The target was the alpha-macroglobulin-like TED domain-containing protein from Tetrapoda.

Target sequence: MMGAALQNIDRLLAMPHGCGEQNMVRFAPNIYIQQYLEKSGQLTPEIRDKAQGFLKSGYQRELKYKHDDGSYSAFGKSDATGNTWLTAFVVKCFGQARPYIFIDQQHIEDALKWLQQHQMESGCFQSVGKLLNNALQV

Starting nanobody, numbered sequentially along the chain: EVQLVESGGGLVQAGGSLRLSCAASGSDISKVGIGWYRQAPGKQRVVVASIYAGGGTDYSNSVKGRFTISRDNAKNTVYLQMNSLKPEDTAVYYCWLQSYGVSQYWGQGTQVTVSS

The two are predicted to dock like this:
Amino acid sequence: MMGAALQNIDRLLAMPHGCGEQNMVRFAPNIYIQQYLEKSGQLTPEIRDKAQGFLKSGYQRELKYKHDDGSYSAFGKSDATGNTWLTAFVVKCFGQARPYIFIDQQHIEDALKWLQQHQMESGCFQSVGKLLNNALQV
Amino acid sequence: EVQLVESGGGLVQAGGSLRLSCAASGSDISKVGIGWYRQAPGKQRVVVASIYAGGGTDYSNSVKGRFTISRDNAKNTVYLQMNSLKPEDTAVYYCWLQSYGVSQYWGQGTQVTVSS
């Protein structure tokens, strides 16, 4: 019963779509499910290629929501400004995806510079930076 | 510290073959994205081939079918087998590595020259 549920977890891999926020919310599970299947010995070449394809598509789609200053928002340049939470989430997700797909370094650097210039209240900016470092110590 | 050391470049006649090697230290290549880009004089660098955690690969259209990327996890080394070489493949080839996080690493490069 539990084994059967684990055998079907690859069906949770899905093509990211939607606005900038929805796309990233749908992007992230493709990383985590792939990591789980890899650690549990269930990652086949077919499932790996599917997950990588979904990650590539989600990465390219999210770039449509990038502002010239490096930030991201739900509707991209149709929004007046970038969104701090989404921009931080993009940096986190792109950083986590780097072992699995090519991520142009410039996008991460642009977003980090923007975040540094737009300090978040009550230490949210600091929490994102610390979490990113902890999560990425491999 | 992550270090990447390329080798295997040289002069070869068109139609020939070369095998590039990239020995990595400071990072487990089975858990990263690692690959090659090249830069011809006066041109922008171009990603050529890559291999990712779990074994997925990508190739640029200009090298598909001629170049093969592979890795030996025990030696922590990635290889680029270059067959059917053309003069337009002449460039400095750089190994690159992207790990979990915000840093990217590259080596000092190895020259490949393909003569007519």
């Amino acid at each position: 019963m539990m084994g059967a549920a684990l055998q079907n977890i690859d069906r949770l891999l899905a093509m990211p779509h939607g606005c900038g926020e929805q796309n990233m919310v749908r992007f992230a599970p493709n990383i985590y499910i792939q990591q789980y299947l890899e650690k549990s010995g269930q990652l086949t070449p077919e499932i790996r290629d599917k997950a990588q394809g979904f990650l590539k598509s989600g990465y390219q789609r999210e770039l449509k929501y990038k502002h010239d200053d490096g930030s991201y928002s739900a509707f991209g340049k149709s929004d007046a400004t970038g969104n701090t939470w989404l921009t931080a989430f993009v940096v986190k997700c792109f950083g986590q995806a780097r072992p699995y797909i090519f991520i142009d370094q410039q996008h991460i650097e642009d977003a980090l510079k923007w975040l540094q210039q737009h300090q978040m209240e009550s230490g949210c900016f600091q929490s994102v930076g610390k979490l990113l470092n902890n999560a990425l110590q491999v | 510290e992550v270090q990447l050391v390329e080798s295997g470049g040289g002069l070869v006649q068109a139609g020939g073959s070369l095998r590039l090697s990239c020995a990595a230290s400071g990072s487990d290549i089975s858990k990263v994205g690692i690959g090659w880009y090249r830069q011809a004089p006066g041109k922008q660098r171009v990603v050529v081939a890559s291999i990712y955690a779990g074994g997925g690969t990508d190739y640029s259209n200009s090298v598909k079918g001629r170049f093969t990327i592979s890795r030996d996890n025990a030696k922590n080394t990635v290889y680029l087998q270059m067959n059917s070489l053309k003069p337009e493949d002449t460039a400095v080839y750089y190994c690159w590595l992207q790990s979990y996080g915000v840093s990217q690493y590259w080596g000092q490069g190895t020259q490949v020259t393909v003569s007519s």

All structures and binding effects described here were computed, and none was measured.

The first candidate carried G54E+D58M+V102M. In CDR2, the G54 backbone had hydrogen-bonded to target R48 and D58 had formed a salt bridge with target K56; in CDR3, V102 had rested against target I108 and L112. Relative to the parent sequence, the mutations greatly weakened the predicted association. No reliable pose emerged. Methionine could not have kept the salt bridge, although that was only one possible cause.

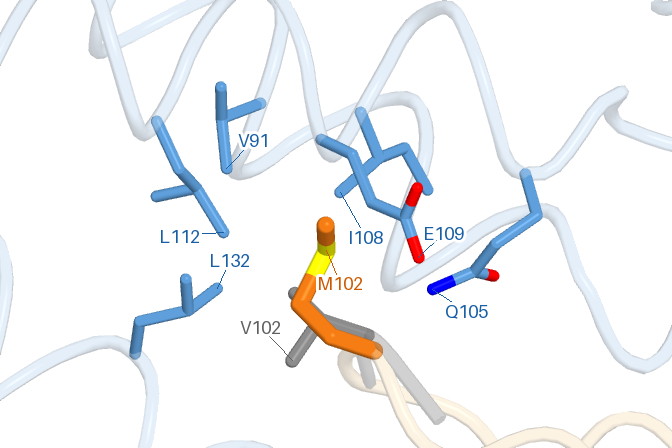
V102M overlaid on the earlier pose, with the old side chain gray, the new one orange, and target residues including V91, I108 and L112 blue. In every panel, a dashed line is a polar contact in that particular model; some don't hold up in repeat predictions, and the text doesn't count them.

The next candidate was G33V+S103D. G33 in CDR1 had grazed target R98 and P99, and S103 in CDR3 had grazed target R98 and Q105. The change sharply decreased predicted affinity and left the binding mode uncertain. Such faint original contacts did not explain the loss.

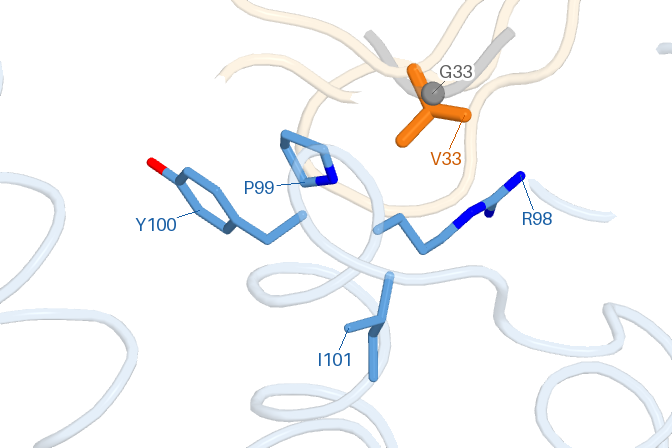
G33V beside target R98, P99 and Y100.

K31F+Y52L+Y100E+S103D altered all three loops. Binder Y52 had covered target P99 through F102, and binder Y100 had contacted target Q96, P99 and L136; K31 and S103 were peripheral. Predicted binding was far lower, with no dependable pose. Removing two aromatic rings plausibly cost much of the packing.

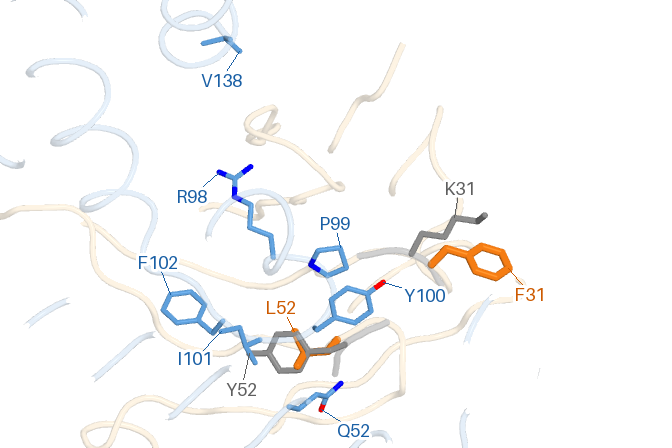
Y52L and K31F with target R98 through F102.

Y100L+G101S+S103R was confined to CDR3, where binder Y100 had hydrogen-bonded to target Q96, G101 had made a backbone bond with target G95, and S103 had contributed little. Predicted binding deteriorated. The leucine retained only target P99, while S101 and R103 bonded through backbone to target R98. Binder V102 lost target Q105 and L112, suggesting an unfavorable shift of the loop.

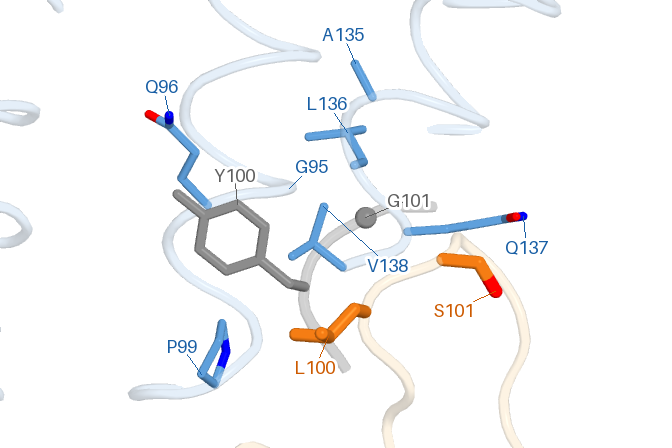
Y100L and G101S near target G95, Q96, P99 and L136.

In V102L+Q104L, the valine had lain against target I108 and L112, and the glutamine had brushed target R98, F102 and Q105. The pair did not appreciably alter the predicted association and was not retained. L102 additionally reached target V91, and L104 leaned on target Q105. The hydrophobic patch apparently accommodated a larger residue without rewarding it.

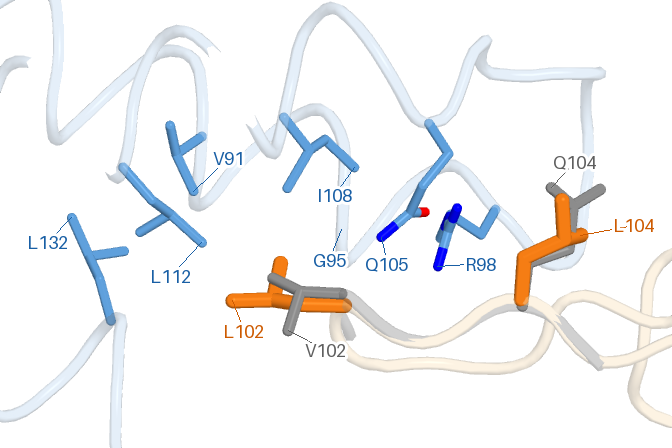
V102L and Q104L with target V91, Q105, I108 and L112.

G33S+D58L+Y100R+Q104L replaced two marginal binder residues, along with the aspartate paired with target K56 and the tyrosine lying on target Q96, P99 and L136. Computed affinity decreased steeply, and the binder could not be placed with confidence. The salt bridge was again a suspect, though not isolated.

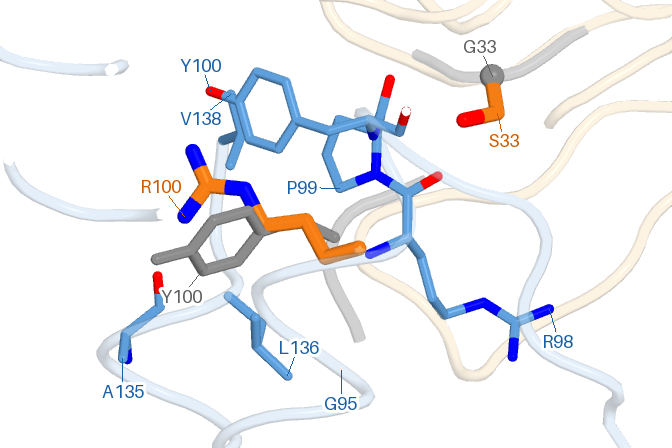
Y100R and G33S overlaid on the earlier pose, near target R98, P99 and L136.

In V32S+Y52R, binder V32 had only skimmed target P99, whereas Y52 had packed along target P99 through F102 and bonded to the backbone of the latter. Predicted binding was much lower, and no credible pose was found. A flexible, charged arginine was probably a poor substitute for a ring on this largely nonpolar loop.

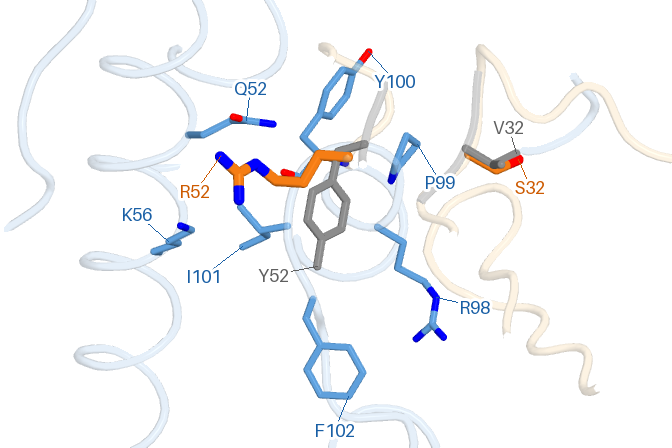
Y52R and V32S overlaid on the earlier pose, with target P99 through F102.

S99V+Y100F+G101S changed consecutive CDR3 residues: S99 had lightly touched target G95 and R98, Y100 had bonded to target Q96, and G101 to target G95. Predicted binding deteriorated severely, leaving no trustworthy pose. Reduced loop flexibility may have contributed, since both valine and serine constrain the backbone more than the residues they replaced.

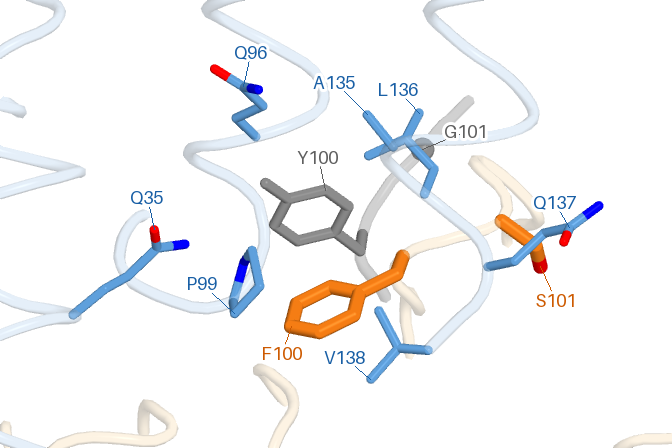
Y100F and G101S overlaid on the earlier pose, near target Q96, P99 and L136.

Q98Y replaced a CDR3 glutamine that had hydrogen-bonded to the backbone of target R98, I101 and I103. This mutation alone greatly weakened the predicted association, and the pose became unreliable. The glutamine amide, which both donates and accepts hydrogen bonds, presumably fitted this backbone in a way that a bulky phenol could not.

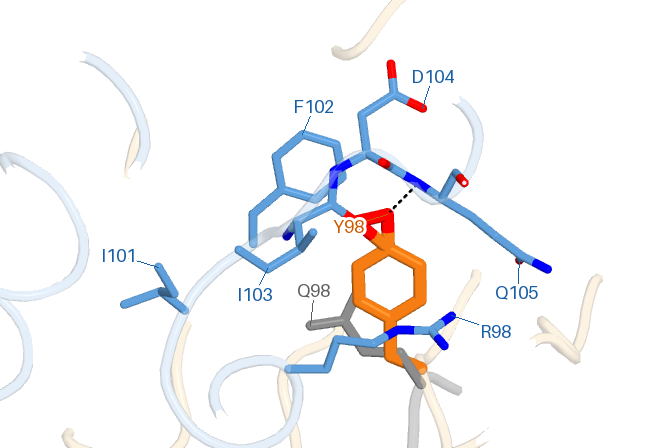
Q98Y beside target R98, I101, F102 and I103.

S99D+G101N+S103R removed the glycine bonded to target G95 and two serines at the margin of target R98. The change decreased predicted affinity. With no convincing pose available, the contacts offered no explanation.

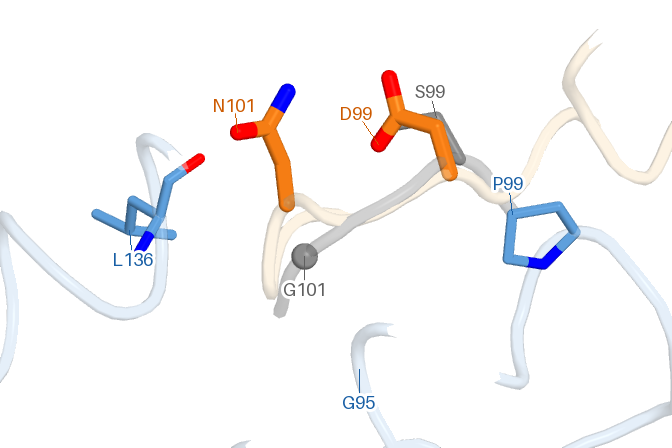
G101N and S99D near target G95, P99 and L136.

Y100T+V102L+S103K+Q104L exchanged the tyrosine on target Q96, P99 and L136, the valine on target I108 and L112, and two lightly engaged neighbors. Predicted binding was higher, and this candidate became the parent sequence. T100 made only slight contact, L102 reached target V91, K103 formed a backbone bond with target R98, and L104 met target Q105. Because the two leucines had been neutral earlier, the gain probably involved T100, K103 or their interplay with the leucines.

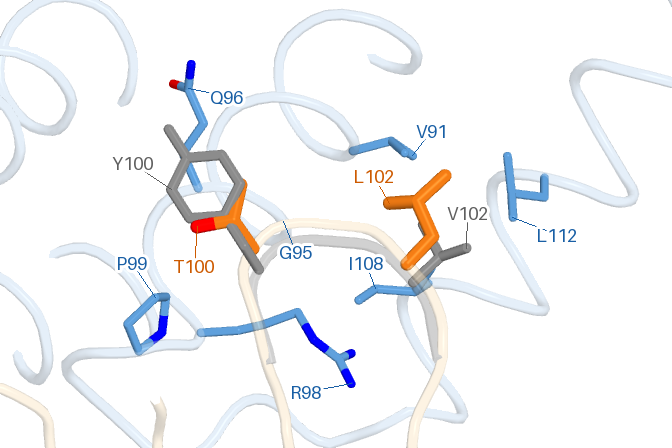
V102L and Y100T with target V91, Q96, P99, I108 and L112.

A53K lengthened a CDR2 residue that had rested on target P99 and Y100 and shared a backbone bond with that proline. Predicted binding improved, and the mutation was kept. Lysine preserved these contacts and added a salt bridge with target E38. That carboxylate, beyond the reach of alanine, most likely accounted for the gain.

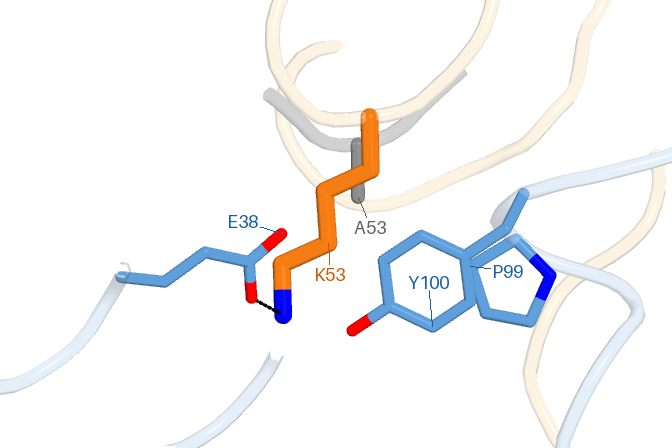
A53K with target E38, P99 and Y100.

K53Q+G54R+G56K replaced that lysine, the glycine bonded to target R48, and a glycine skirting target R48, D49 and Q52. Relative to the parent sequence, the predicted association was far weaker, with no well-defined pose. Glutamine could not sustain the salt bridge to target E38, and the new cations may have been repelled by target R48.

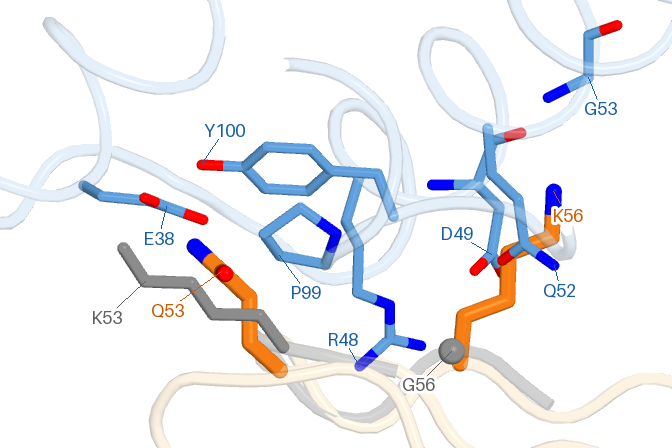
K53Q and G56K overlaid on the earlier pose, near target E38, R48 and D49.

In G54T+W96Y, the glycine had offered only its backbone bond to target R48, and the tryptophan, at the base of CDR3, had contacted target F102. The change increased predicted affinity, and both mutations were carried forward. T54 nestled against target E38, L43, R48 and Y100, while Y96 kept the aromatic contact. Filling the space beside the former glycine seemed the likelier benefit, but neither mutation was tested alone.

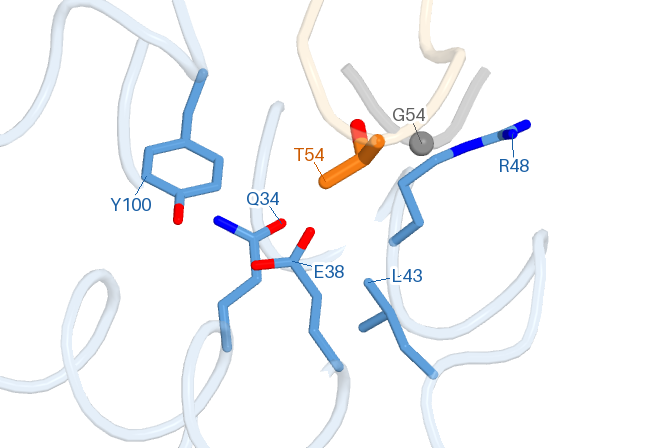
G54T among target E38, L43, R48 and Y100.

Y52F+K53R+G101K modified the tyrosine bonded to the target F102 backbone, the lysine paired with target E38, and the glycine bonded to target G95 and R98. Predicted binding was higher, giving a new parent sequence. F52 gave up the hydrogen bond but packed against target F102, R53 maintained the salt bridge, and K101 kept the backbone bond to target R98, which binder S99 and L102 now also engaged. Neither the tyrosine hydroxyl nor the glycine was therefore essential here, although the gain could not be assigned to one mutation.

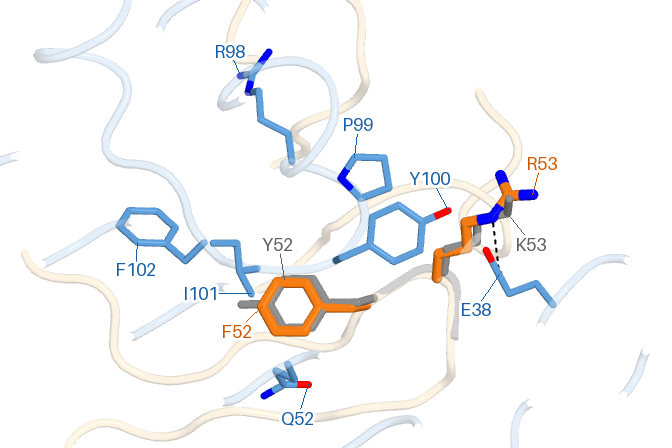
Y52F and K53R with target E38 and P99 through F102.

L104Q restored the original binder residue where leucine had leaned on target Q105. Predicted binding persisted essentially unchanged, and the parent sequence was retained. Glutamine made the same contact, suggesting that this position was indifferent to the difference in polarity.

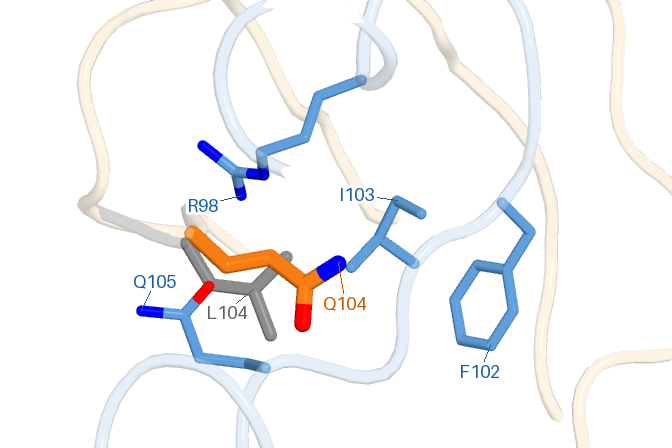
L104Q near target R98, F102 and Q105.

G56D placed an acid in CDR2 where glycine had grazed target R48 and Q52. The mutation weakened the predicted association and was discarded. D56 formed a salt bridge with target R48 but also approached target D49, while binder T54 lost target E38 and L43, and binder F52 lost target Q52. Repulsion and disturbed packing probably outweighed the new ion pair.

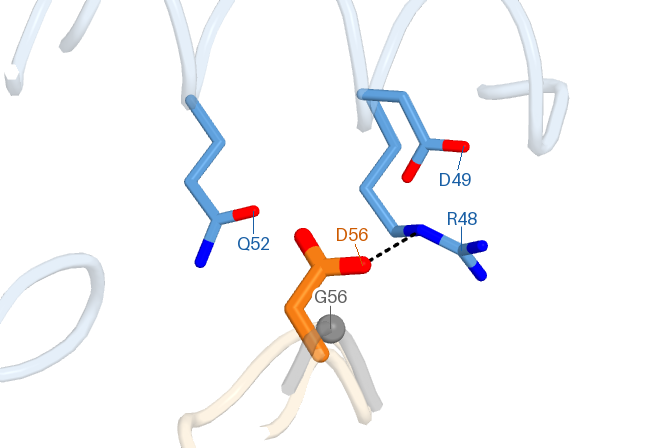
G56D with target R48, D49 and Q52.

The best design overall carried Y52F+A53R+G54T+W96Y+Y100T+G101K+V102L+S103K+Q104L. It had a confidently modelled interface and was predicted to bind far better than the starting nanobody.

Final sequence: EVQLVESGGGLVQAGGSLRLSCAASGSDISKVGIGWYRQAPGKQRVVVASIFRTGGTDYSNSVKGRFTISRDNAKNTVYLQMNSLKPEDTAVYYCYLQSTKLKLYWGQGTQVTVSS

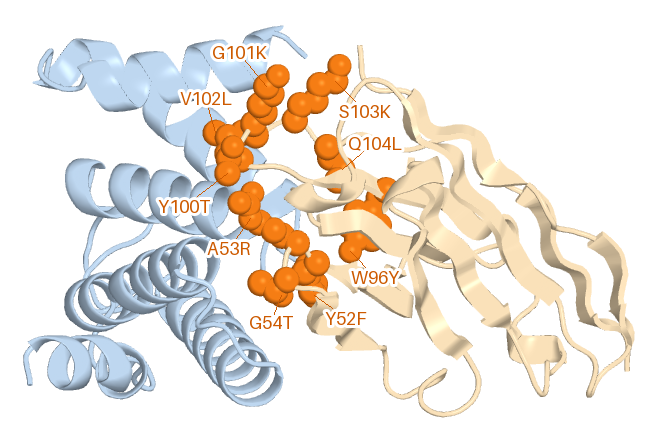
The final complex, with the target pale blue, the binder pale orange, and side chains differing from the start as orange spheres.

The predictions favored a binder built around the target segment from R98 to I103. Binder Q98 bonded to its backbone, an aromatic ring at binder position 52 covered its nonpolar face, and binder Y37, V47 and Y96 surrounded target F102. The clearest addition was a long basic side chain at binder position 53, reaching target E38. The best design also placed a compact threonine at 54 near target L43, kept D58 opposite target K56, and set an aliphatic residue at 102 against target I108, while its CDR3 formed several backbone bonds with target R98. Binder position 104 accepted either leucine or glutamine.

The predictions disfavored tyrosine at binder position 98 and aspartate at 56, near target D49. Candidates that removed the ring at 52 or the acid at 58, or introduced a charge at 54, also fared poorly, though always alongside other mutations.